# Reshaping a Nanobody Interface with a YdhR Family Protein

The target, a YdhR family protein from Mycobacteriales: MHAQLITYKPAGIDNDRYAAEFIEPFTEYFAGLDTLVTKVWFGSPDTPVHGGFYVWQNKEAMDAFMSSDAAKDIMSREYITELTSQDWPVNVPSSIRSRGLSEANAV

The starting nanobody: QVQLVESGGGLVQAGDSLRLSCAASGRNYNAFNMGWFRQAPGKERERVASISSSDGSTDYADSVKGRFTISRDNAKRTLYLQMNTLKPEDTAVYYCAAWFGSDPDYWGQGTQVTVSS

Predicted structure:
């Protein structure tokens, strides 16, 4: 399993259009990814920093997403600014013990 | 949406040093992995060095380990390649590249490095 933190600052788009054009369609995109174990979305309309915490089945799954047309689409949107991405291997036993992962997801 | 411009190439003698620079422009610069590639006449383009956007970790081709150093200055949006102890086999066009995933998405125009014996 491989963890990823992506952060960015939405700029130059109002909240309703950001929700309709970015949050909603990409929520459905990530919900359909079989290689994504979990994603925690963060940020609210009043906060400058948005993003997600991802757990991928493996690093190859993360790399495939980052090379995908979906990732390129995200990066091309003018209102996505100051994007950063960091990633780490997951400590699976500790994450299960502290309820960050379920045992079903660790298979 | 990312533009890369290399500089610092030239003609040098074997054993000399050169420093290549790559000026980058565009949104989300800090999210890109970056690297140097080179292509000698009649050969395929090969990776020389790369630096991860995630943790700044570096990777080098075996042929340049210990002689070349990649570095990145995010404030100046500039990628560097310090090339020490140059050899004639280092003669090539050197390209700056940037990518999110595993393969380069954006390329510079290249800068010629020629090492005479």
């Amino acid at each position: 399993m491989h963890a990823q933190l992506i952060t960015y600052k939405p700029a130059g788009i109002d909240n309703d259009r950001y929700a309709a054009e970015f949050i909603e369609p990409f929520t459905e995109y990530f919900a359909g990814l079989d290689t994504l174990v979990t994603k925690v979305w963060f940020g609210s309309p009043d906060t400058p920093v948005h993003g997600g915490f991802y757990v991928w089945q493996n690093k190859e799954a993360m790399d495939a997403f980052m090379s995908s047309d979906a990732a390129k689409d995200i990066m091309s949107r003018e209102y996505i600014t100051e994007l950063t991405s960091q990633d780490w291997p997951v400590n699976v036993p500790s994450s299960i013990r502290s309820r960050g992962l379920s045992e079903a997801n660790a298979v | 949406q990312v533009q890369l411009v290399e500089s610092g190439g030239g003609l040098v003698q074997a054993g000399d040093s050169l420093r290549l620079s790559c000026a980058a422009s565009g949104r989300n610069y800090n999210a890109f992995n970056m690297g140097w590639f080179r292509q000698a006449p009649g050969k395929e383009r090969e990776r020389v060095a790369s630096i991860s956007s995630s943790d700044g970790s570096t990777d080098y081709a075996d042929s340049v380990k210990g002689r070349f150093t990649i570095s990145r200055d995010n404030a100046k949006r500039t990628l560097y390649l310090q090339m020490n102890t140059l050899k004639p086999e280092d003669t090539a066009v050197y390209y700056c590249a940037a990518w999110f995933g595993s393969d380069p998405d954006y390329w510079g125009q290249g800068t010629q490095v020629t090492v005479s014996s």

The target site comprises a helical surface including Met66, Lys72 and Met75, a loop from Arg77 to Leu83, and a strand from Thr84 to Asp87. The binder's CDR3 meets the helical surface, CDR1 the loop, and CDR2 the strand.

Numbering is sequential along each chain, and residues belong to the binder unless assigned to the target. All structures and binding effects here come from computation rather than measurement. Each trial modifies the current lead, initially the starting nanobody.

## Trial 1

Under S53R+G101A, predicted affinity stays about level. Arg53 rests against target Ser85 and Ala101 against target Asp63, which the smaller originals only graze. The added contact brings no clear benefit, and neither change is kept.

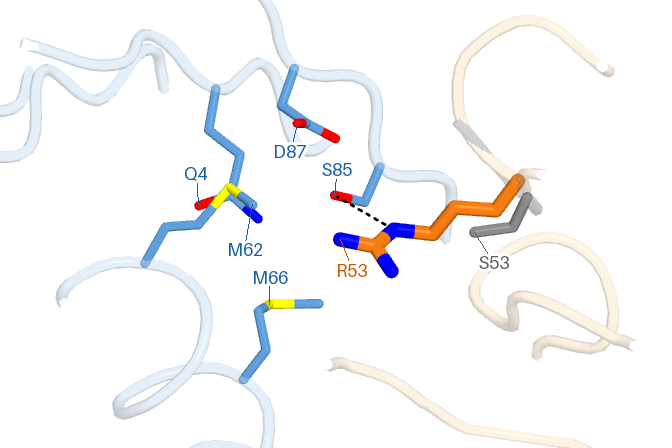
S53R near target Ser85 and Asp87, with the old side chain gray, the new one orange and target residues blue. The close-ups each come from a single predicted structure, whose polar contacts are dashed; only those that persist from model to model count as bonds in the text.

## Trial 2

For N28Y+D105S, modelled binding deteriorates sharply. Asn28 hydrogen-bonds to the backbone of target Ile80, Glu82 and Leu83, while Asp105 forms a salt bridge with target Lys72. The variant cannot be placed reliably, but tyrosine probably cannot reproduce the compact amide's bonds, and serine lacks the charge.

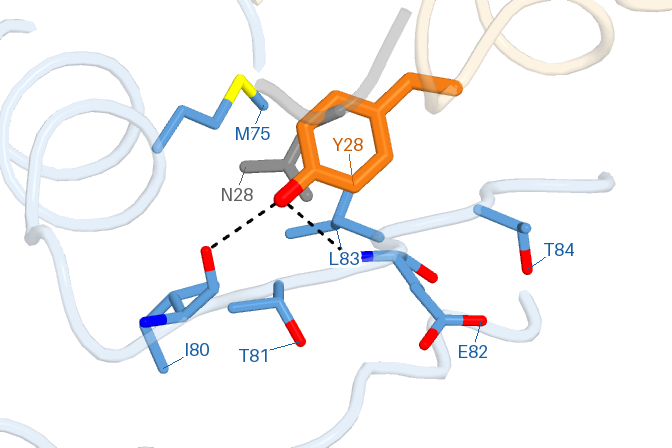
N28Y beside target Ile80, Glu82 and Leu83.

## Trial 3

N30S+A31V is predicted to be detrimental to binding. In the current lead, Ala31 lies against target Leu83, which Asn30 only brushes. The new geometry is uncertain, and these contacts do not explain the loss.

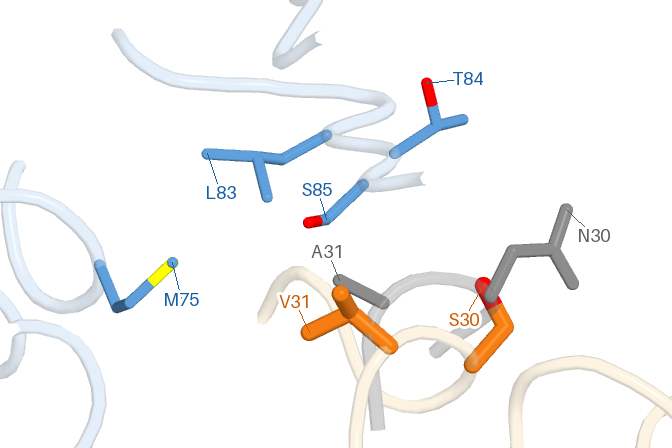
N30S+A31V near target Leu83, Thr84 and Ser85.

## Trial 4

With G101A+S102N in place, the target is expected to be engaged less well. Gly101 skims the helical surface, and the Ser102 backbone hydrogen-bonds to target Ser67. Larger residues may disturb this close approach, although no dependable structure shows how.

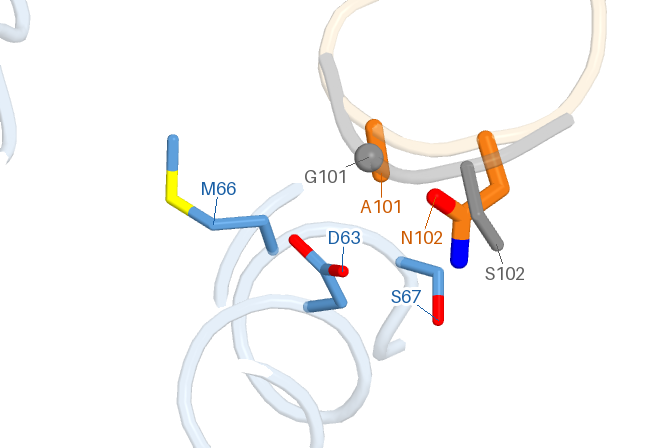
G101A+S102N beside target Asp63, Met66 and Ser67.

## Trial 5

Under N30L+F100L, predicted affinity moves upward, and this design becomes the current lead. Leu100 retains phenylalanine's contacts with target Met66 and Met75, while Leu30 lightly touches target Thr84 as well as Leu83. An aliphatic chain may fit the methionines better than a rigid ring, but the contacts differ little and either change could be responsible.

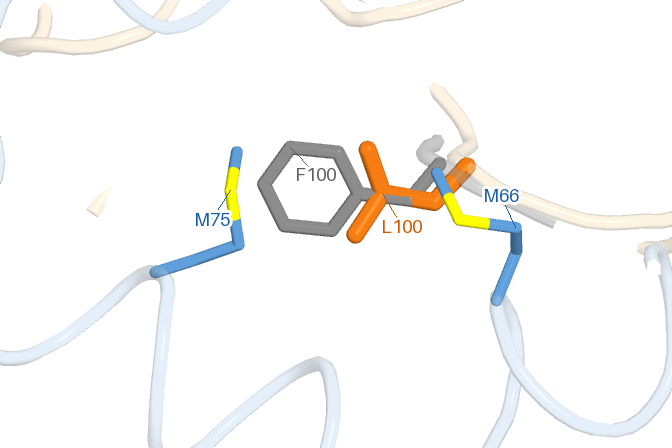
F100L beside target Met66 and Met75.

## Trial 6

For N28Y+L100V, computed binding deteriorates greatly, leaving no trustworthy arrangement of the complex. Tyrosine again removes the amide that bonds to the target loop. Valine, shorter than leucine, may also struggle to reach target Met66 and Met75.

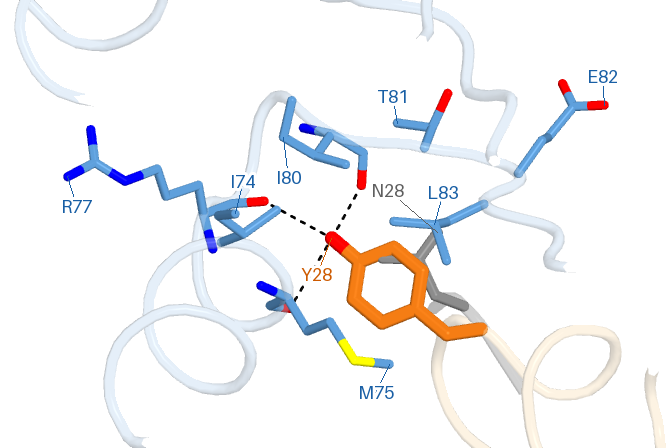
N28Y near target Met75, Ile80 and Leu83.

## Trial 7

L100M+Y106W is predicted to benefit binding, and both changes carry forward. Met100 keeps leucine's contacts with target Met66 and Met75 and adds target Ala71 and Lys72. Trp106 leans on that lysine, whereas Tyr106 has no steady partner. Framework Gln1 also gains contacts with target Lys72 and Met75. A flexible thioether and a broad indole plausibly cover the helical surface more fully.

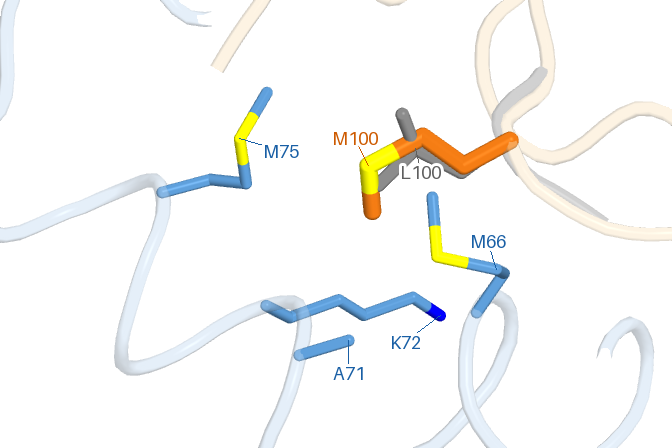
L100M among target Met66, Ala71, Lys72 and Met75.

## Trial 8

With G101N+W106D in place, modelled engagement is far worse than for the current lead, and the binder's position is uncertain. Aspartate removes the indole lying against target Lys72, while asparagine may crowd the surface that Gly101 skims. Offering a negative charge near a lysine does not guarantee a gain.

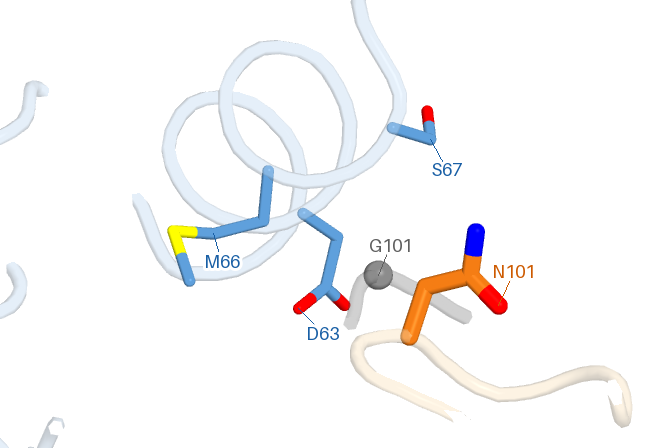
G101N near target Asp63, Met66 and Ser67.

## Trial 9

Under F32Y+G101R, predicted affinity falls steeply. Phe32 contacts target Met75, a nonpolar neighbor that may suit an added hydroxyl poorly. Arginine could in principle pair with target Asp63, but needs far more room than glycine. Without a reliable structure, both explanations remain tentative.

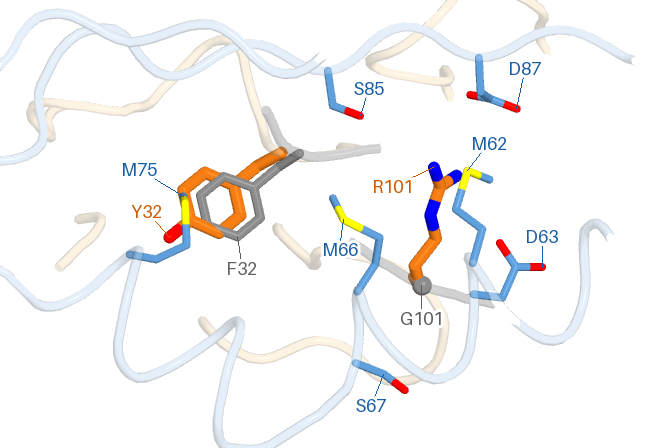
F32Y+G101R near target Asp63, Met66 and Met75.

## Trial 10

For A31I+S53A, computed binding improves, and the pair joins the current lead. Where Ala31 contacts only target Leu83, Ile31 also reaches target Met66, Thr84 and Ser85, and its backbone hydrogen-bonds to that of target Leu83. Ala53, like serine, merely grazes target Ser85. Elsewhere, Trp106 gains target Met75, while Gln1 releases target Lys72 and Arg27 releases target Thr81. Filling the space between helix and strand seems the likeliest benefit, though neither change is tested alone.

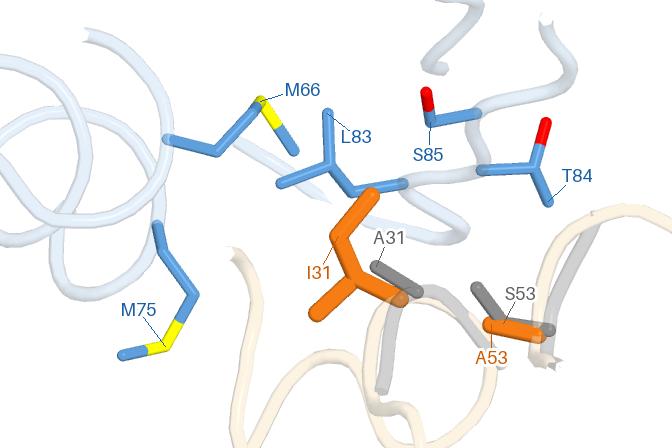
A31I+S53A beside target Met66, Leu83 and Ser85.

## Trial 11

L30I+S54L is predicted to be highly detrimental, with no well-defined complex. Ser54 hydrogen-bonds to the backbone and side chain of target Asp87, and leucine has no hydroxyl to offer. Isoleucine's different branching may also upset the contact between Leu30 and target Thr84.

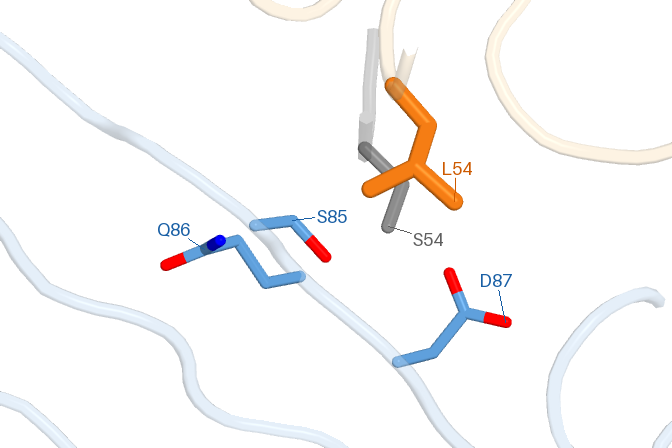
S54L beside target Ser85, Gln86 and Asp87.

## Trial 12

With I31L+D105P in place, expected engagement is much poorer. Leu31 trades target Met66 for Met75 and loses the backbone bond to target Leu83. Pro105 gives up the salt bridge to target Lys72, and Asn28 loses its bonds to target Ile80 and Glu82. New backbone bonds from Ser54 and Ser102 apparently fail to compensate.

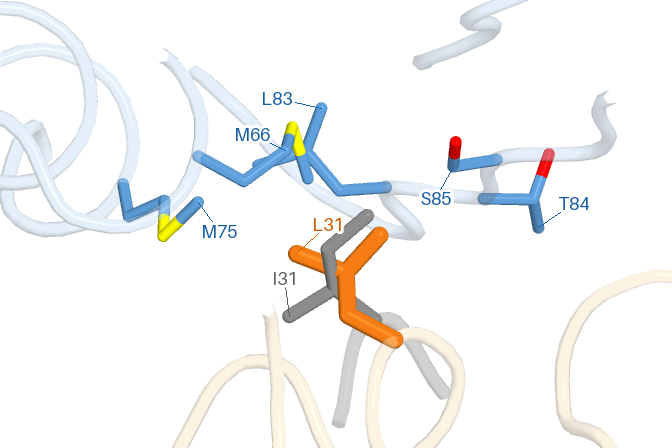
I31L among target Met66, Met75 and Leu83.

## Trial 13

Under I31A+F32L, predicted affinity moves downward. Ala31 keeps its packing and backbone bond with target Leu83 but no longer reaches target Met66, Thr84 or Ser85. Leu32 still contacts target Met75, although Trp106 loses it. Reduced packing probably accounts for the decline.

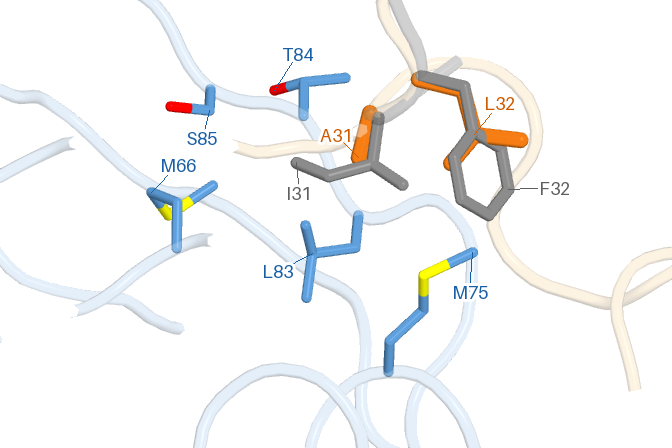
I31A+F32L near target Met66, Met75 and Leu83.

## Trial 14

For I31A+W106Y, modelled binding deteriorates. Both changes restore starting residues: Ala31 retreats to target Leu83 alone, and Tyr106 lacks tryptophan's steady contacts with target Lys72 and Met75. Met100 also loses that lysine. The result supports the larger side chains as a pair, without separating their contributions.

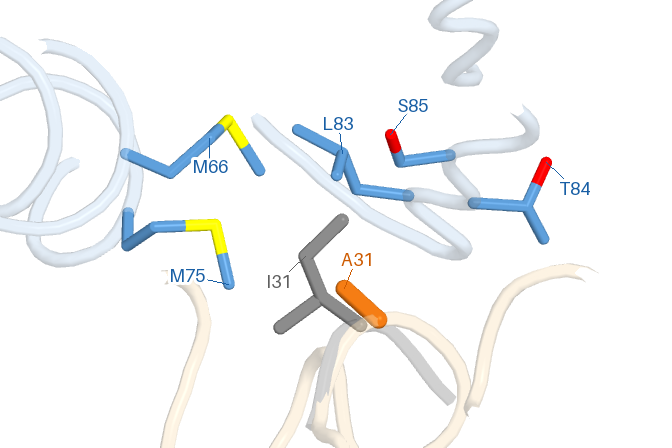
I31A near target Met66, Leu83 and Ser85.

## Trial 15

R27D+D105N is predicted to harm binding severely. In the current lead, Arg27 hydrogen-bonds to the backbone of target Arg77, Glu78 and Ile80. Aspartate cannot donate such bonds and may repel target Glu78, while neutral Asn105 cannot form a salt bridge with target Lys72. The variant's actual contacts are unresolved.

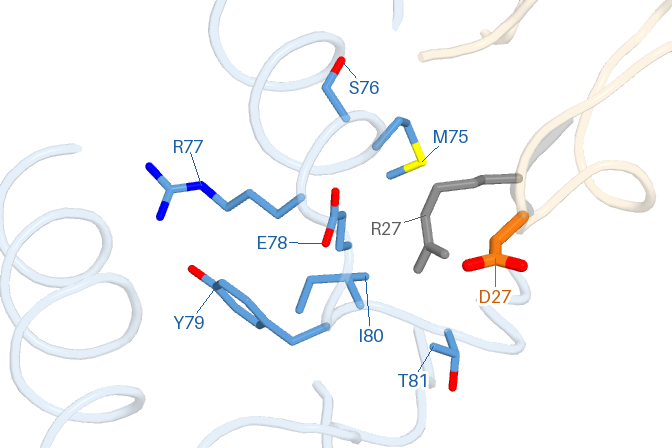
R27D beside target Arg77, Glu78 and Ile80.

## Trial 16

With S54V+W106Y in place, computed engagement is far weaker. Val54 loses serine's hydrogen bonds to target Asp87, and Tyr106 keeps target Met75 but not Lys72. Leu30 also leaves target Thr84, and Ile31 loses its backbone bond to target Leu83, suggesting a loosening along the strand.

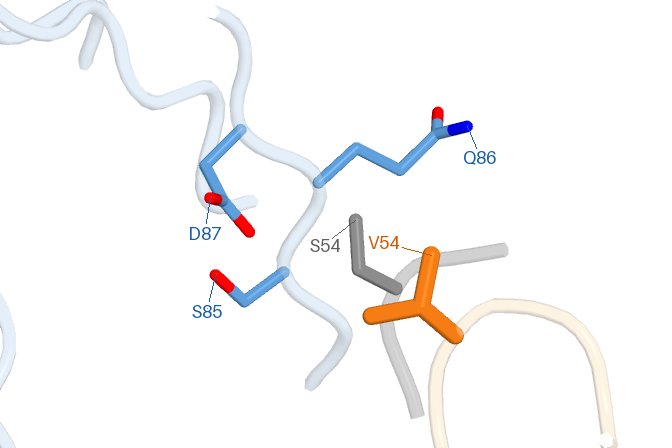
S54V near target Ser85, Gln86 and Asp87.

## Trial 17

Under R27Y+W106D, predicted affinity drops sharply, and no convincing bound arrangement emerges. Tyrosine probably cannot replace arginine's bonding to the target loop backbone, while aspartate lacks the broad surface that Trp106 presents to target Lys72 and Met75.

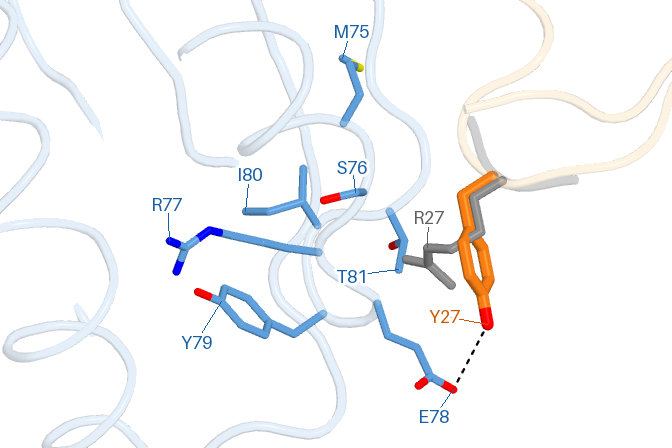
R27Y near target Arg77, Glu78 and Ile80.

## Trial 18

For S54N+G101Y, modelled binding deteriorates greatly. The new contacts are uncertain, but asparagine, although polar, may be too long to copy serine's bonds to target Asp87. Tyrosine may also crowd the helical surface that Gly101 approaches.

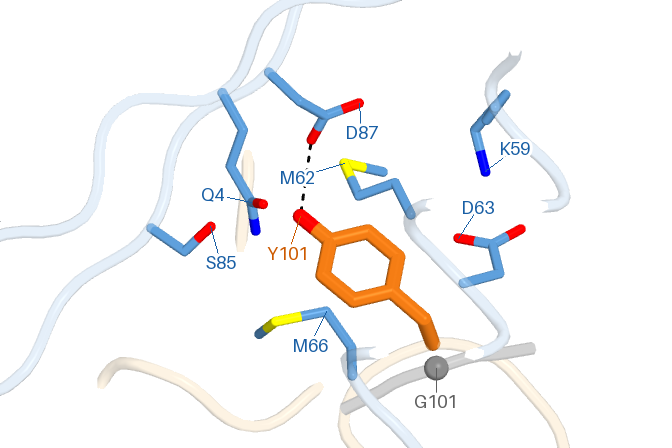
G101Y near target Met62, Asp63 and Met66.

## Trial 19

S54G+S102N is predicted to be detrimental to binding. Gly54 forfeits the hydrogen bonds to target Asp87. Asn102 preserves serine's contact with target Asp63 and adds a backbone bond to target Ser67, which seemingly does not offset that loss.

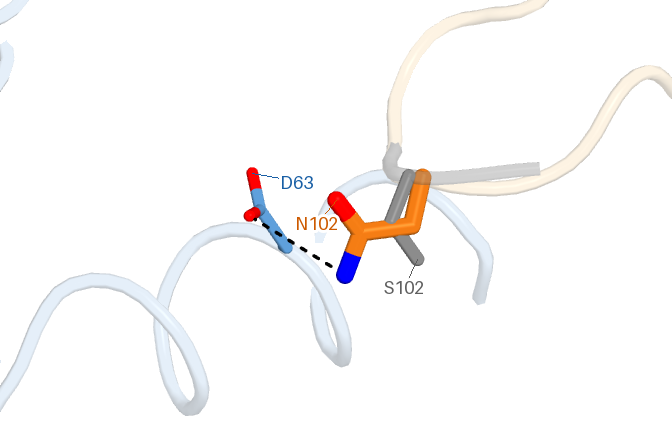
S102N beside target Asp63.

## What the predictions favor

The best design is that of trial 10, which carries N30L+A31I+S53A+F100M+Y106W relative to the start. It is predicted to bind far better than the starting nanobody, and its interface is modelled with confidence.

Final sequence: QVQLVESGGGLVQAGDSLRLSCAASGRNYLIFNMGWFRQAPGKERERVASISASDGSTDYADSVKGRFTISRDNAKRTLYLQMNTLKPEDTAVYYCAAWMGSDPDWWGQGTQVTVSS

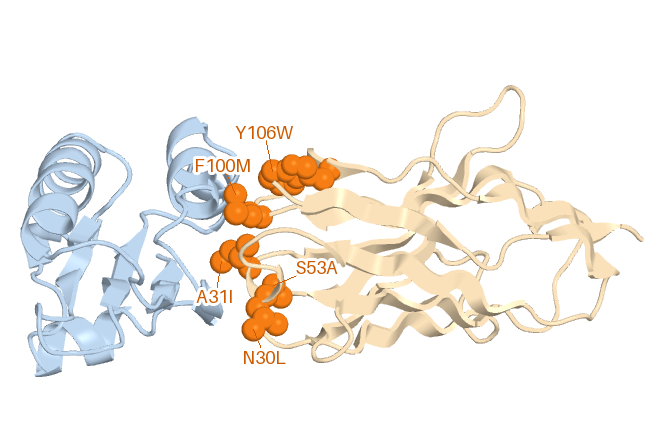
The final complex, with the target pale blue, the binder pale orange and side chains that differ from the start as orange spheres.

The predictions favor a nonpolar center over target Met66, Met75 and Leu83, built from branched Ile31, flexible Met100 and aromatic Phe32 and Trp106, with Leu30 alongside on target Thr84. Around it they favor specific polar partners: Arg27 and Asn28 to bond with the target loop backbone, the small hydroxyl of Ser54 for target Asp87, and the negative charge of Asp105 for target Lys72.

They disfavor replacing those polar residues, shrinking Ile31 or Trp106, and putting anything larger than alanine at position 101. Shape appears to matter as well as hydrophobicity, since designs with valine or leucine at position 31 lose ground. Because every trial pairs its changes, each single-position preference remains an inference.